User: The target is LYR motif-containing protein 2 from Gastropoda.

Target sequence: MQFILRSEVLKLYRSFLRLSYKVEDKARRKELQYWIRSDFDSNKNHTEEEVIKMAISRGKLSLRELEQTIMIAK

Starting nanobody, numbered sequentially: QVQLVESGGRLVQTGGSLRLSCAASGDIDRILAMGWFRQAPGKEREFVAAIAARIDFTYYADSVAGRFTISRDNAKNTVALQMNSLKPEDTAIYYCAATVEDPRGNKPRYWGQGTQVTVSS

Computed backbone of the complex, before any changes:
Amino acid sequence: MQFILRSEVLKLYRSFLRLSYKVEDKARRKELQYWIRSDFDSNKNHTEEEVIKMAISRGKLSLRELEQTIMIAK
Amino acid sequence: QVQLVESGGRLVQTGGSLRLSCAASGDIDRILAMGWFRQAPGKEREFVAAIAARIDFTYYADSVAGRFTISRDNAKNTVALQMNSLKPEDTAIYYCAATVEDPRGNKPRYWGQGTQVTVSS
């Protein structure tokens, strides 16, 4: 179970980073990447299964919001 | 479904300031992002600014960065666009937009009717 949850966290982190490259301005993109990395670093020490599942669920919602905020520009 | 109503557009002199407001109603809990667009006569509608519904993230077009500020008031379900240092090139109809996630996972975009901003020399 923990290995599956860690895989989901890494997958989510990669999704956030991939999305950040849709921000064309380099300075803004680097700022966003810093916030993504900082948020994931602050959550990586959770060991409780239910806490990790809640963080993944919130992260997926945040990913959808970030994606649509960038994509509304197109 | 979401309804968007813009307000605040008017005539203002170069260098002036103006605040636009957009009120959202309907299925507002499903809004993922809101934004502002503008369309000048004879030009295509262009992106101005966007804000995420709940996370702290804003995004601006290069032409307005540093002059315009998008913000939201979740208690009133409104998004505002503070426009400073206005130029004649900012003259346009300004449209509020929202991206909403429906129950099937589709993300339709909704538009307001627009509000006219005119910046005189």

Reply: All structures and effects here come from comparing computed models of the complex, not from measurement.

User: For the first trial, what does p.Phe57Trp in the binder's CDR2 do to affinity?

Reply: It leaves predicted affinity about the same. Phe57 touches the target's Arg28, Leu32, Leu66, Thr69 and Ile70. The larger tryptophan keeps Leu32, Leu66 and Thr69 but loses the other two, so the starting design remains the template.

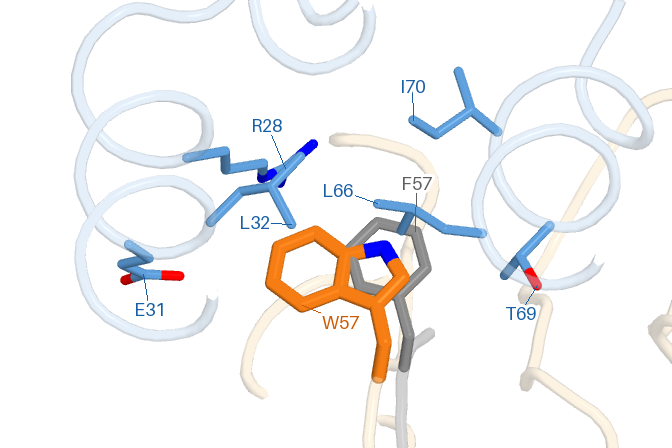
The p.Phe57Trp substitution, old side chain gray and new orange, with target residues including Leu32, Leu66 and Thr69 in blue. These views use one predicted model apiece and draw its polar contacts as dashes; the text follows the consensus of the predictions, so the two can differ.

User: Is p.Ile55Ala in CDR2 enhancing, neutral or detrimental?

Reply: Detrimental, in the prediction. Ile55 rests against the target's Ser62, Glu65 and Leu66, with a backbone hydrogen bond to Glu65. With alanine the binder has no reliable placement, suggesting that this spot needs more hydrophobic bulk. Ile55 stays.

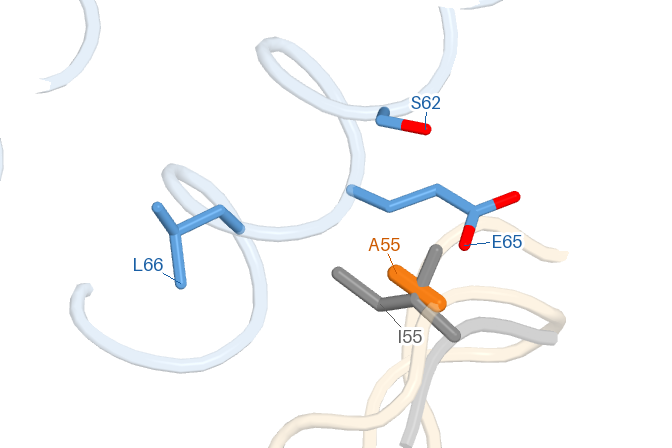
The p.Ile55Ala substitution with target Ser62, Glu65 and Leu66.

User: Does p.Ala50Ser in CDR2 hurt binding?

Reply: No, it is predicted to help. Ala50 only grazes the target's Thr69 and Ile72, whereas serine meets Thr69 and hydrogen-bonds to its backbone. The hydroxyl probably adds a polar anchor with little extra bulk. This becomes the template.

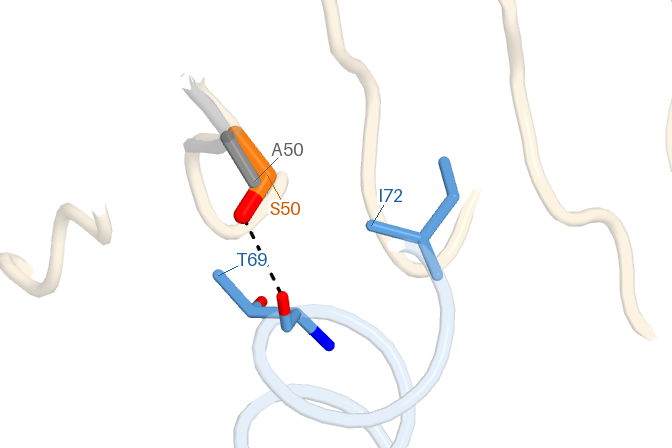
The p.Ala50Ser substitution with target Thr69 and Ile72.

User: Would I regret ordering p.Tyr59Phe, also in CDR2?

Reply: Not really; predicted binding is essentially unchanged. Tyr59 touches the target's Val23 and Ala73, and without its hydroxyl the ring keeps only Ala73. The template retains tyrosine.

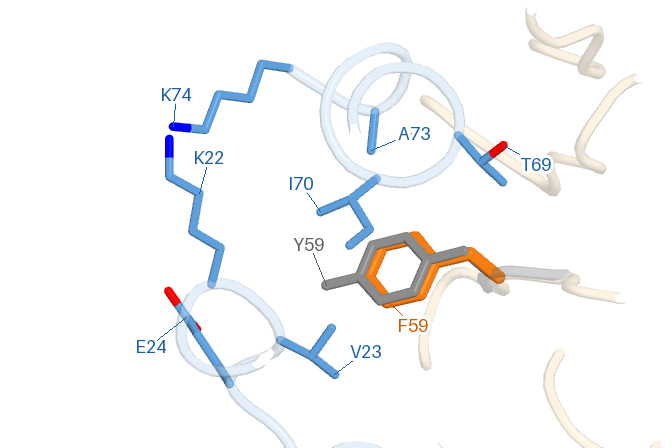
The p.Tyr59Phe substitution with target residues including Val23 and Ala73.

User: What does p.Arg54Gln in CDR2 do to affinity?

Reply: Very little, as modelled. Glutamine loses arginine's salt bridge to the target's Glu65 but keeps the packing and backbone hydrogen bond there, so the charge seems dispensable. The template keeps Arg54.

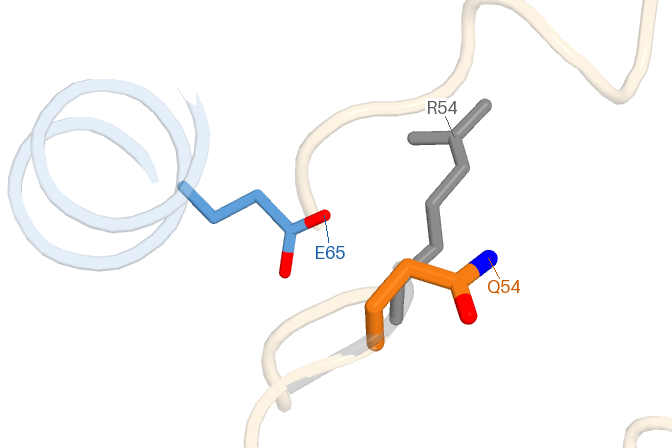
The p.Arg54Gln substitution with target Glu65.

User: How would you classify p.Leu32Asn in CDR1 together with p.Asp56Gly and p.Phe57Trp in CDR2?

Reply: As enhancing predicted affinity. The binder's Leu32 touches the target's Arg64, Glu65 and Gln68; asparagine gives up Arg64 but hydrogen-bonds to Gln68, as the binder's Thr99 now does too. Position 56 has no steady contact either way, and Trp57 keeps phenylalanine's partners except Thr69. Tryptophan alone was neutral earlier, but this trial cannot divide the credit. All three enter the template.

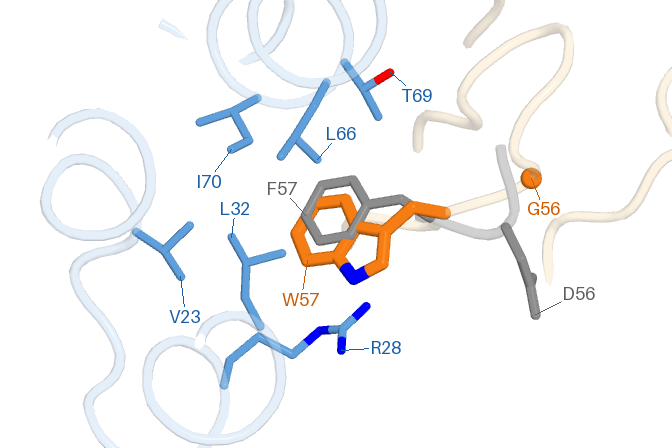
The p.Phe57Trp and p.Asp56Gly substitutions with target residues including Arg28, Leu32, Leu66 and Ile70.

User: Does p.Asn32Ser hurt binding?

Reply: Yes, predicted binding weakens. Serine still touches the target's Glu65 and Gln68 but loses the hydrogen bond to Gln68, as do the binder's Thr99 and Val100. Asparagine's longer amide side chain may hold that network together, and it stays.

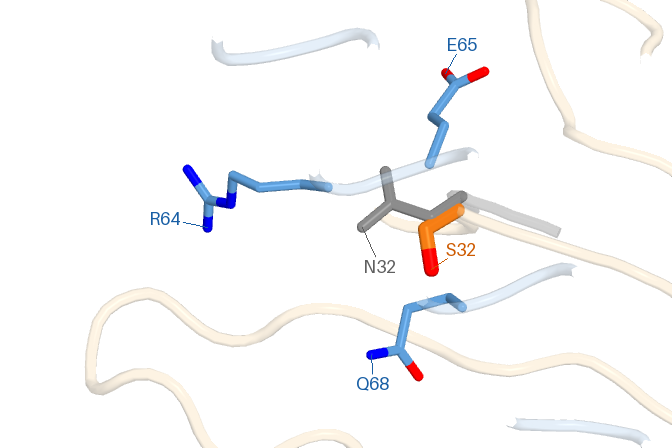
The p.Asn32Ser substitution with target Arg64, Glu65 and Gln68.

User: Would I regret ordering p.Tyr59Phe on the current template?

Reply: No, here it improves predicted binding. The ring trades the target's Ala73 for Arg28, Leu66, Thr69 and Ile70 while keeping Val23. The binder's Trp57 leaves Ile70 and reaches the target's Glu31 and Trp35. Without the hydroxyl, the ring seems to settle into a largely hydrophobic patch. Since the same substitution was neutral before, the benefit apparently depends on the intervening changes. Phe59 joins the template.

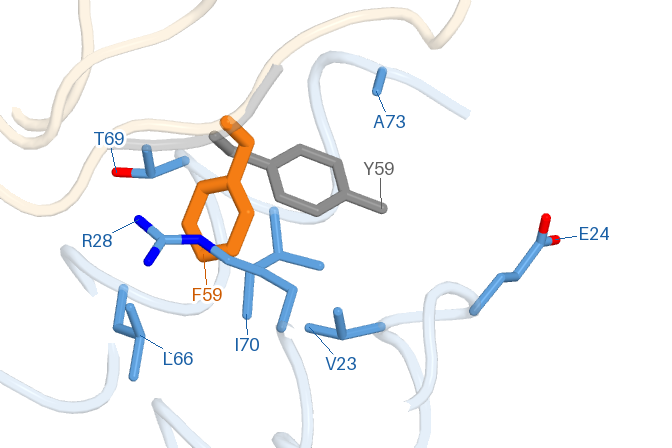
The p.Tyr59Phe substitution with target residues including Val23, Arg28, Leu66 and Ile70.

User: What do p.Thr99His and p.Asp102His in CDR3 do to affinity?

Reply: They sharply reduce predicted affinity. Thr99 hydrogen-bonds to the target's Gln68 and touches Ile72, while His99 keeps only Ile72. Asp102 makes a backbone hydrogen bond to the target's Arg64, while His102 has no steady contact. The bulkier rings may displace the loop, though either could be responsible. Neither is kept.

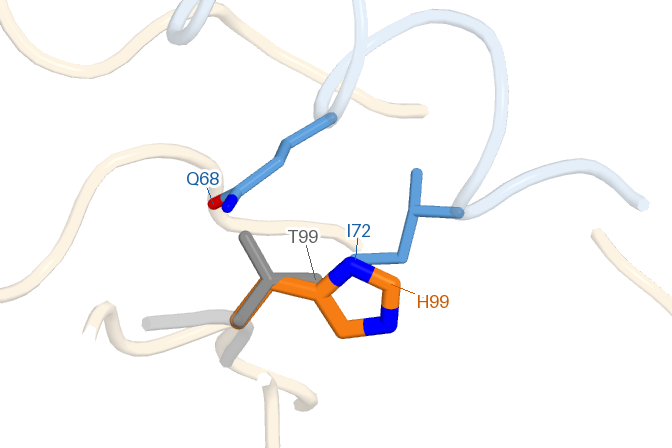
The p.Thr99His substitution with target Gln68 and Ile72.

User: Is p.Gly35Leu in CDR1 with p.Ile51Pro in CDR2 enhancing, neutral or detrimental?

Reply: Strongly detrimental, by the prediction. Leu35 presses against the target's Ile72, which glycine only brushed, and position 51 stays marginal, grazing Glu65 instead of Thr69. However, the binder's Ala33 loses Gln68 and Thr69, and Ser50 loses its hydrogen bond. Leucine's bulk or proline's backbone constraint could explain the shift. The template stands.

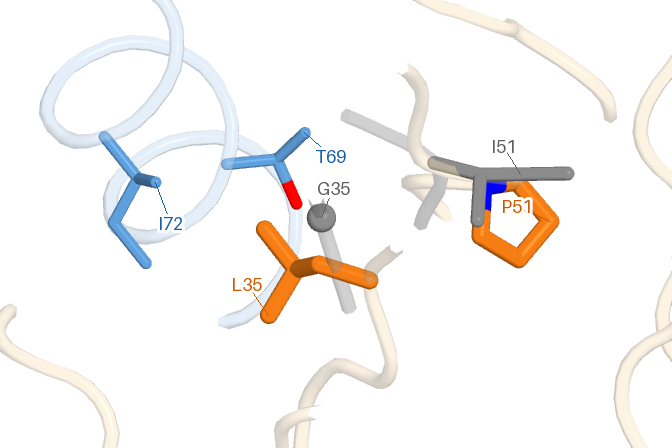
The p.Gly35Leu and p.Ile51Pro substitutions with target Thr69 and Ile72.

User: Does p.Ser50Leu hurt binding?

Reply: Yes, predicted binding falls steeply. Leucine touches the target's Thr69 and Ile72 but cannot make serine's hydrogen bond, and the binder's Ala33 and Phe47 lose Gln68 and Ile72, respectively. The space is probably too tight for leucine, so Ser50 stays.

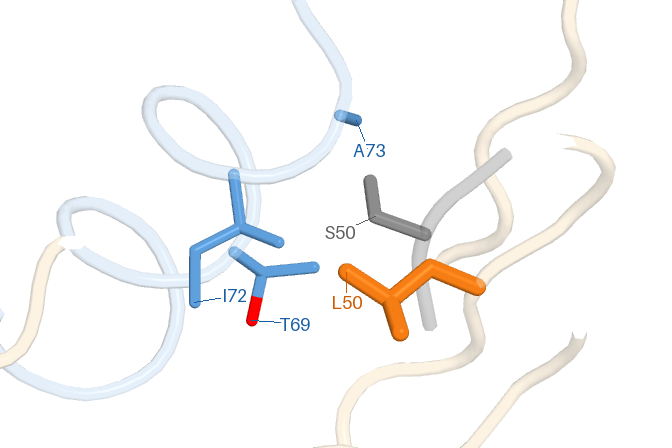
The p.Ser50Leu substitution with target Thr69, Ile72 and Ala73.

User: Would I regret ordering p.Ser50Gly, p.Ile51Arg and p.Thr99Leu together?

Reply: Probably; predicted binding is far worse, and no dependable complex emerges. The substitutions remove the hydroxyls that bond to the target's Thr69 and Gln68, and put a charge at position 51, which scarcely met Thr69. Their effects cannot be separated, and none is kept.

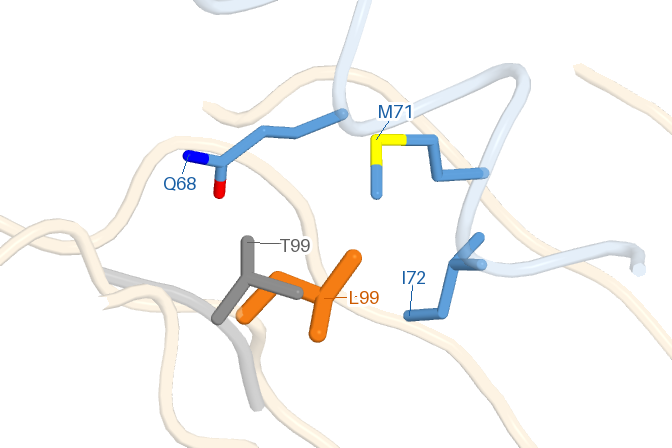
The p.Thr99Leu substitution with target Gln68, Met71 and Ile72.

User: What do p.Ile55Leu in CDR2 and p.Glu101Gln in CDR3 do to affinity?

Reply: They raise predicted affinity. Leu55 keeps the contact and backbone bond with the target's Glu65, and exchanges Leu66 for Trp35 and Ser62. Gln101 gives up glutamate's salt bridge to Arg64 and merely skims Gln68. Leucine's different branching may fit better beside Trp35, but neither substitution is tested alone. Both enter the template.

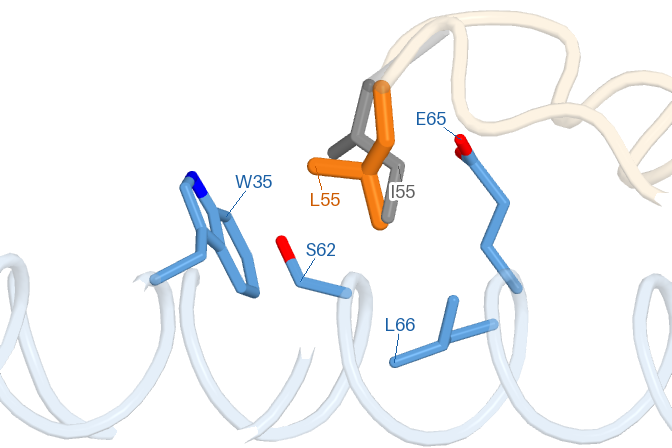
The p.Ile55Leu substitution with target Trp35, Ser62, Glu65 and Leu66.

User: How would you classify p.Ala52Leu with p.Leu55Ala, both in CDR2?

Reply: As strongly detrimental to predicted binding, with the binder's position left uncertain. Ala52 lies against the target's Glu65 and Thr69, where leucine may not fit, while Ala55 removes the bulk that met Trp35. Alanine at 55 also hurt earlier, but the share of each here is unknown. Both are dropped.

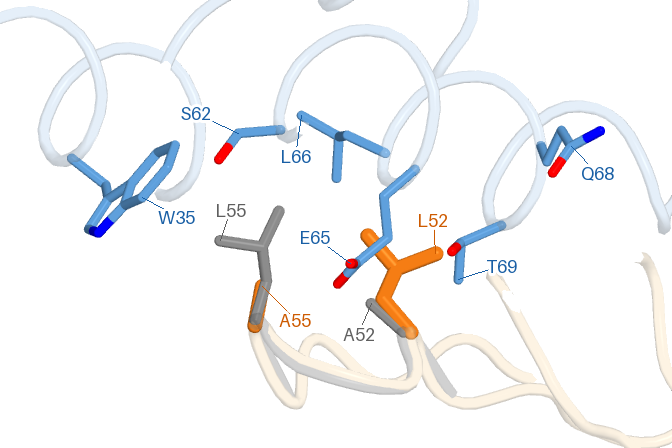
The p.Leu55Ala and p.Ala52Leu substitutions laid onto the template's pose, with target residues including Trp35, Glu65 and Thr69.

User: Does p.Ala53Val in CDR2 hurt binding?

Reply: No, predicted binding is essentially unchanged. Both side chains only brush the target's Glu65, so the extra methyl groups seem to have little to engage. Ala53 stays.

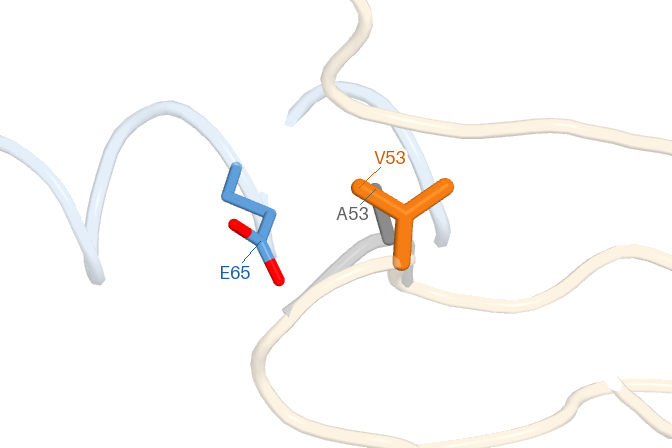
The p.Ala53Val substitution with target Glu65.

User: Would I regret ordering p.Asn106Thr in CDR3?

Reply: Not really; expected binding is about the same. Threonine loses asparagine's hydrogen bond to the target's Arg64, keeps Met71 and picks up Gln68, possibly an even trade. The template keeps Asn106.

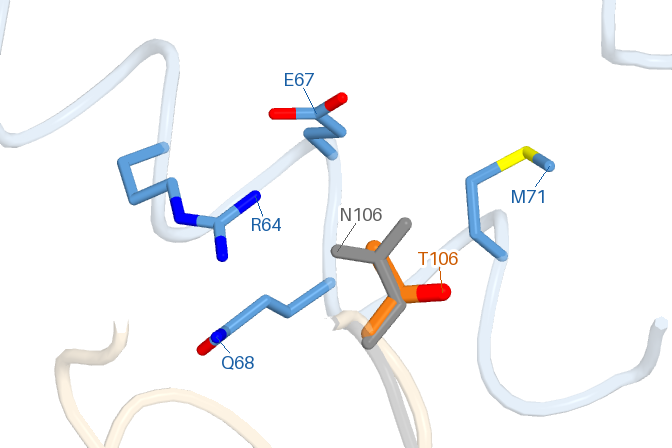
The p.Asn106Thr substitution with target Arg64, Glu67, Gln68 and Met71.

User: What does p.Ala52Lys do to affinity?

Reply: It greatly reduces predicted affinity, leaving no trustworthy binding arrangement. Although the target's Glu65 offers an opposite charge, the gap that alanine fills against Glu65 and Thr69 probably cannot hold a long side chain. Ala52 stays.

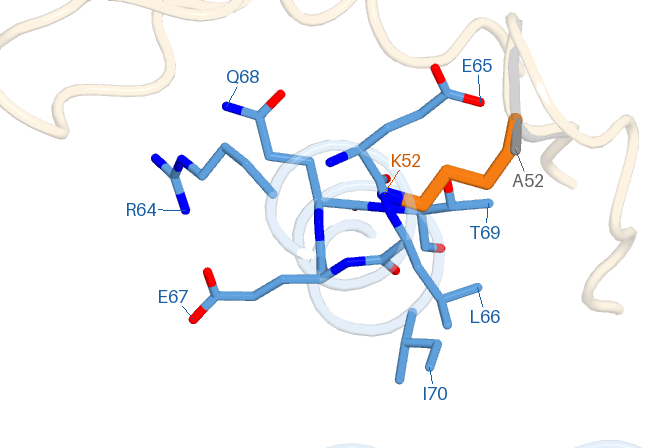
The p.Ala52Lys substitution laid onto the template's pose, with target residues including Glu65, Gln68 and Thr69.

User: Which design is best overall, and what does this target want?

Reply: The best carries p.Leu32Asn, p.Ala50Ser, p.Ile55Leu, p.Asp56Gly, p.Phe57Trp, p.Tyr59Phe and p.Glu101Gln. It is predicted to bind far better than the start, with a confidently modelled interface.

Final sequence: QVQLVESGGRLVQTGGSLRLSCAASGDIDRINAMGWFRQAPGKEREFVASIAARLGWTFYADSVAGRFTISRDNAKNTVALQMNSLKPEDTAIYYCAATVQDPRGNKPRYWGQGTQVTVSS

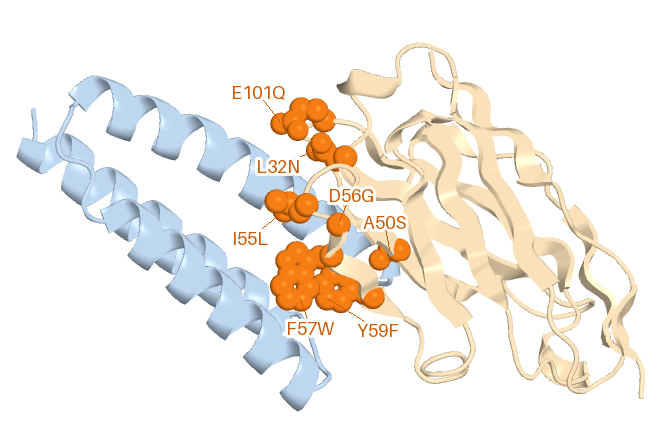
The final complex, target pale blue and binder pale orange, with side chains that differ from the start as orange spheres.

The predictions favor hydrophobic bulk in CDR2 beside hydrogen bonds to the target's helical stretch from Arg64 to Thr69. The binder's Leu55, Trp57 and Phe59 together cover the target's Val23, Arg28, Leu32, Trp35, Leu66 and Ile70, while framework Phe37 and Phe47 meet Ile72. Compact polar side chains suit the other anchors: Asn32 and Thr99 bond to the target's Gln68, and Ser50 to the Thr69 backbone. The salt bridges from binder positions 54 and 101 appear optional, and positions 53 and 106 tolerate the modest changes tried.

The predictions argue against large side chains at binder positions 50 and 52, alanine at 55 and serine at 32. Replacing Gly35, Ile51, Thr99 or Asp102 also looks risky, though those were only changed in combinations.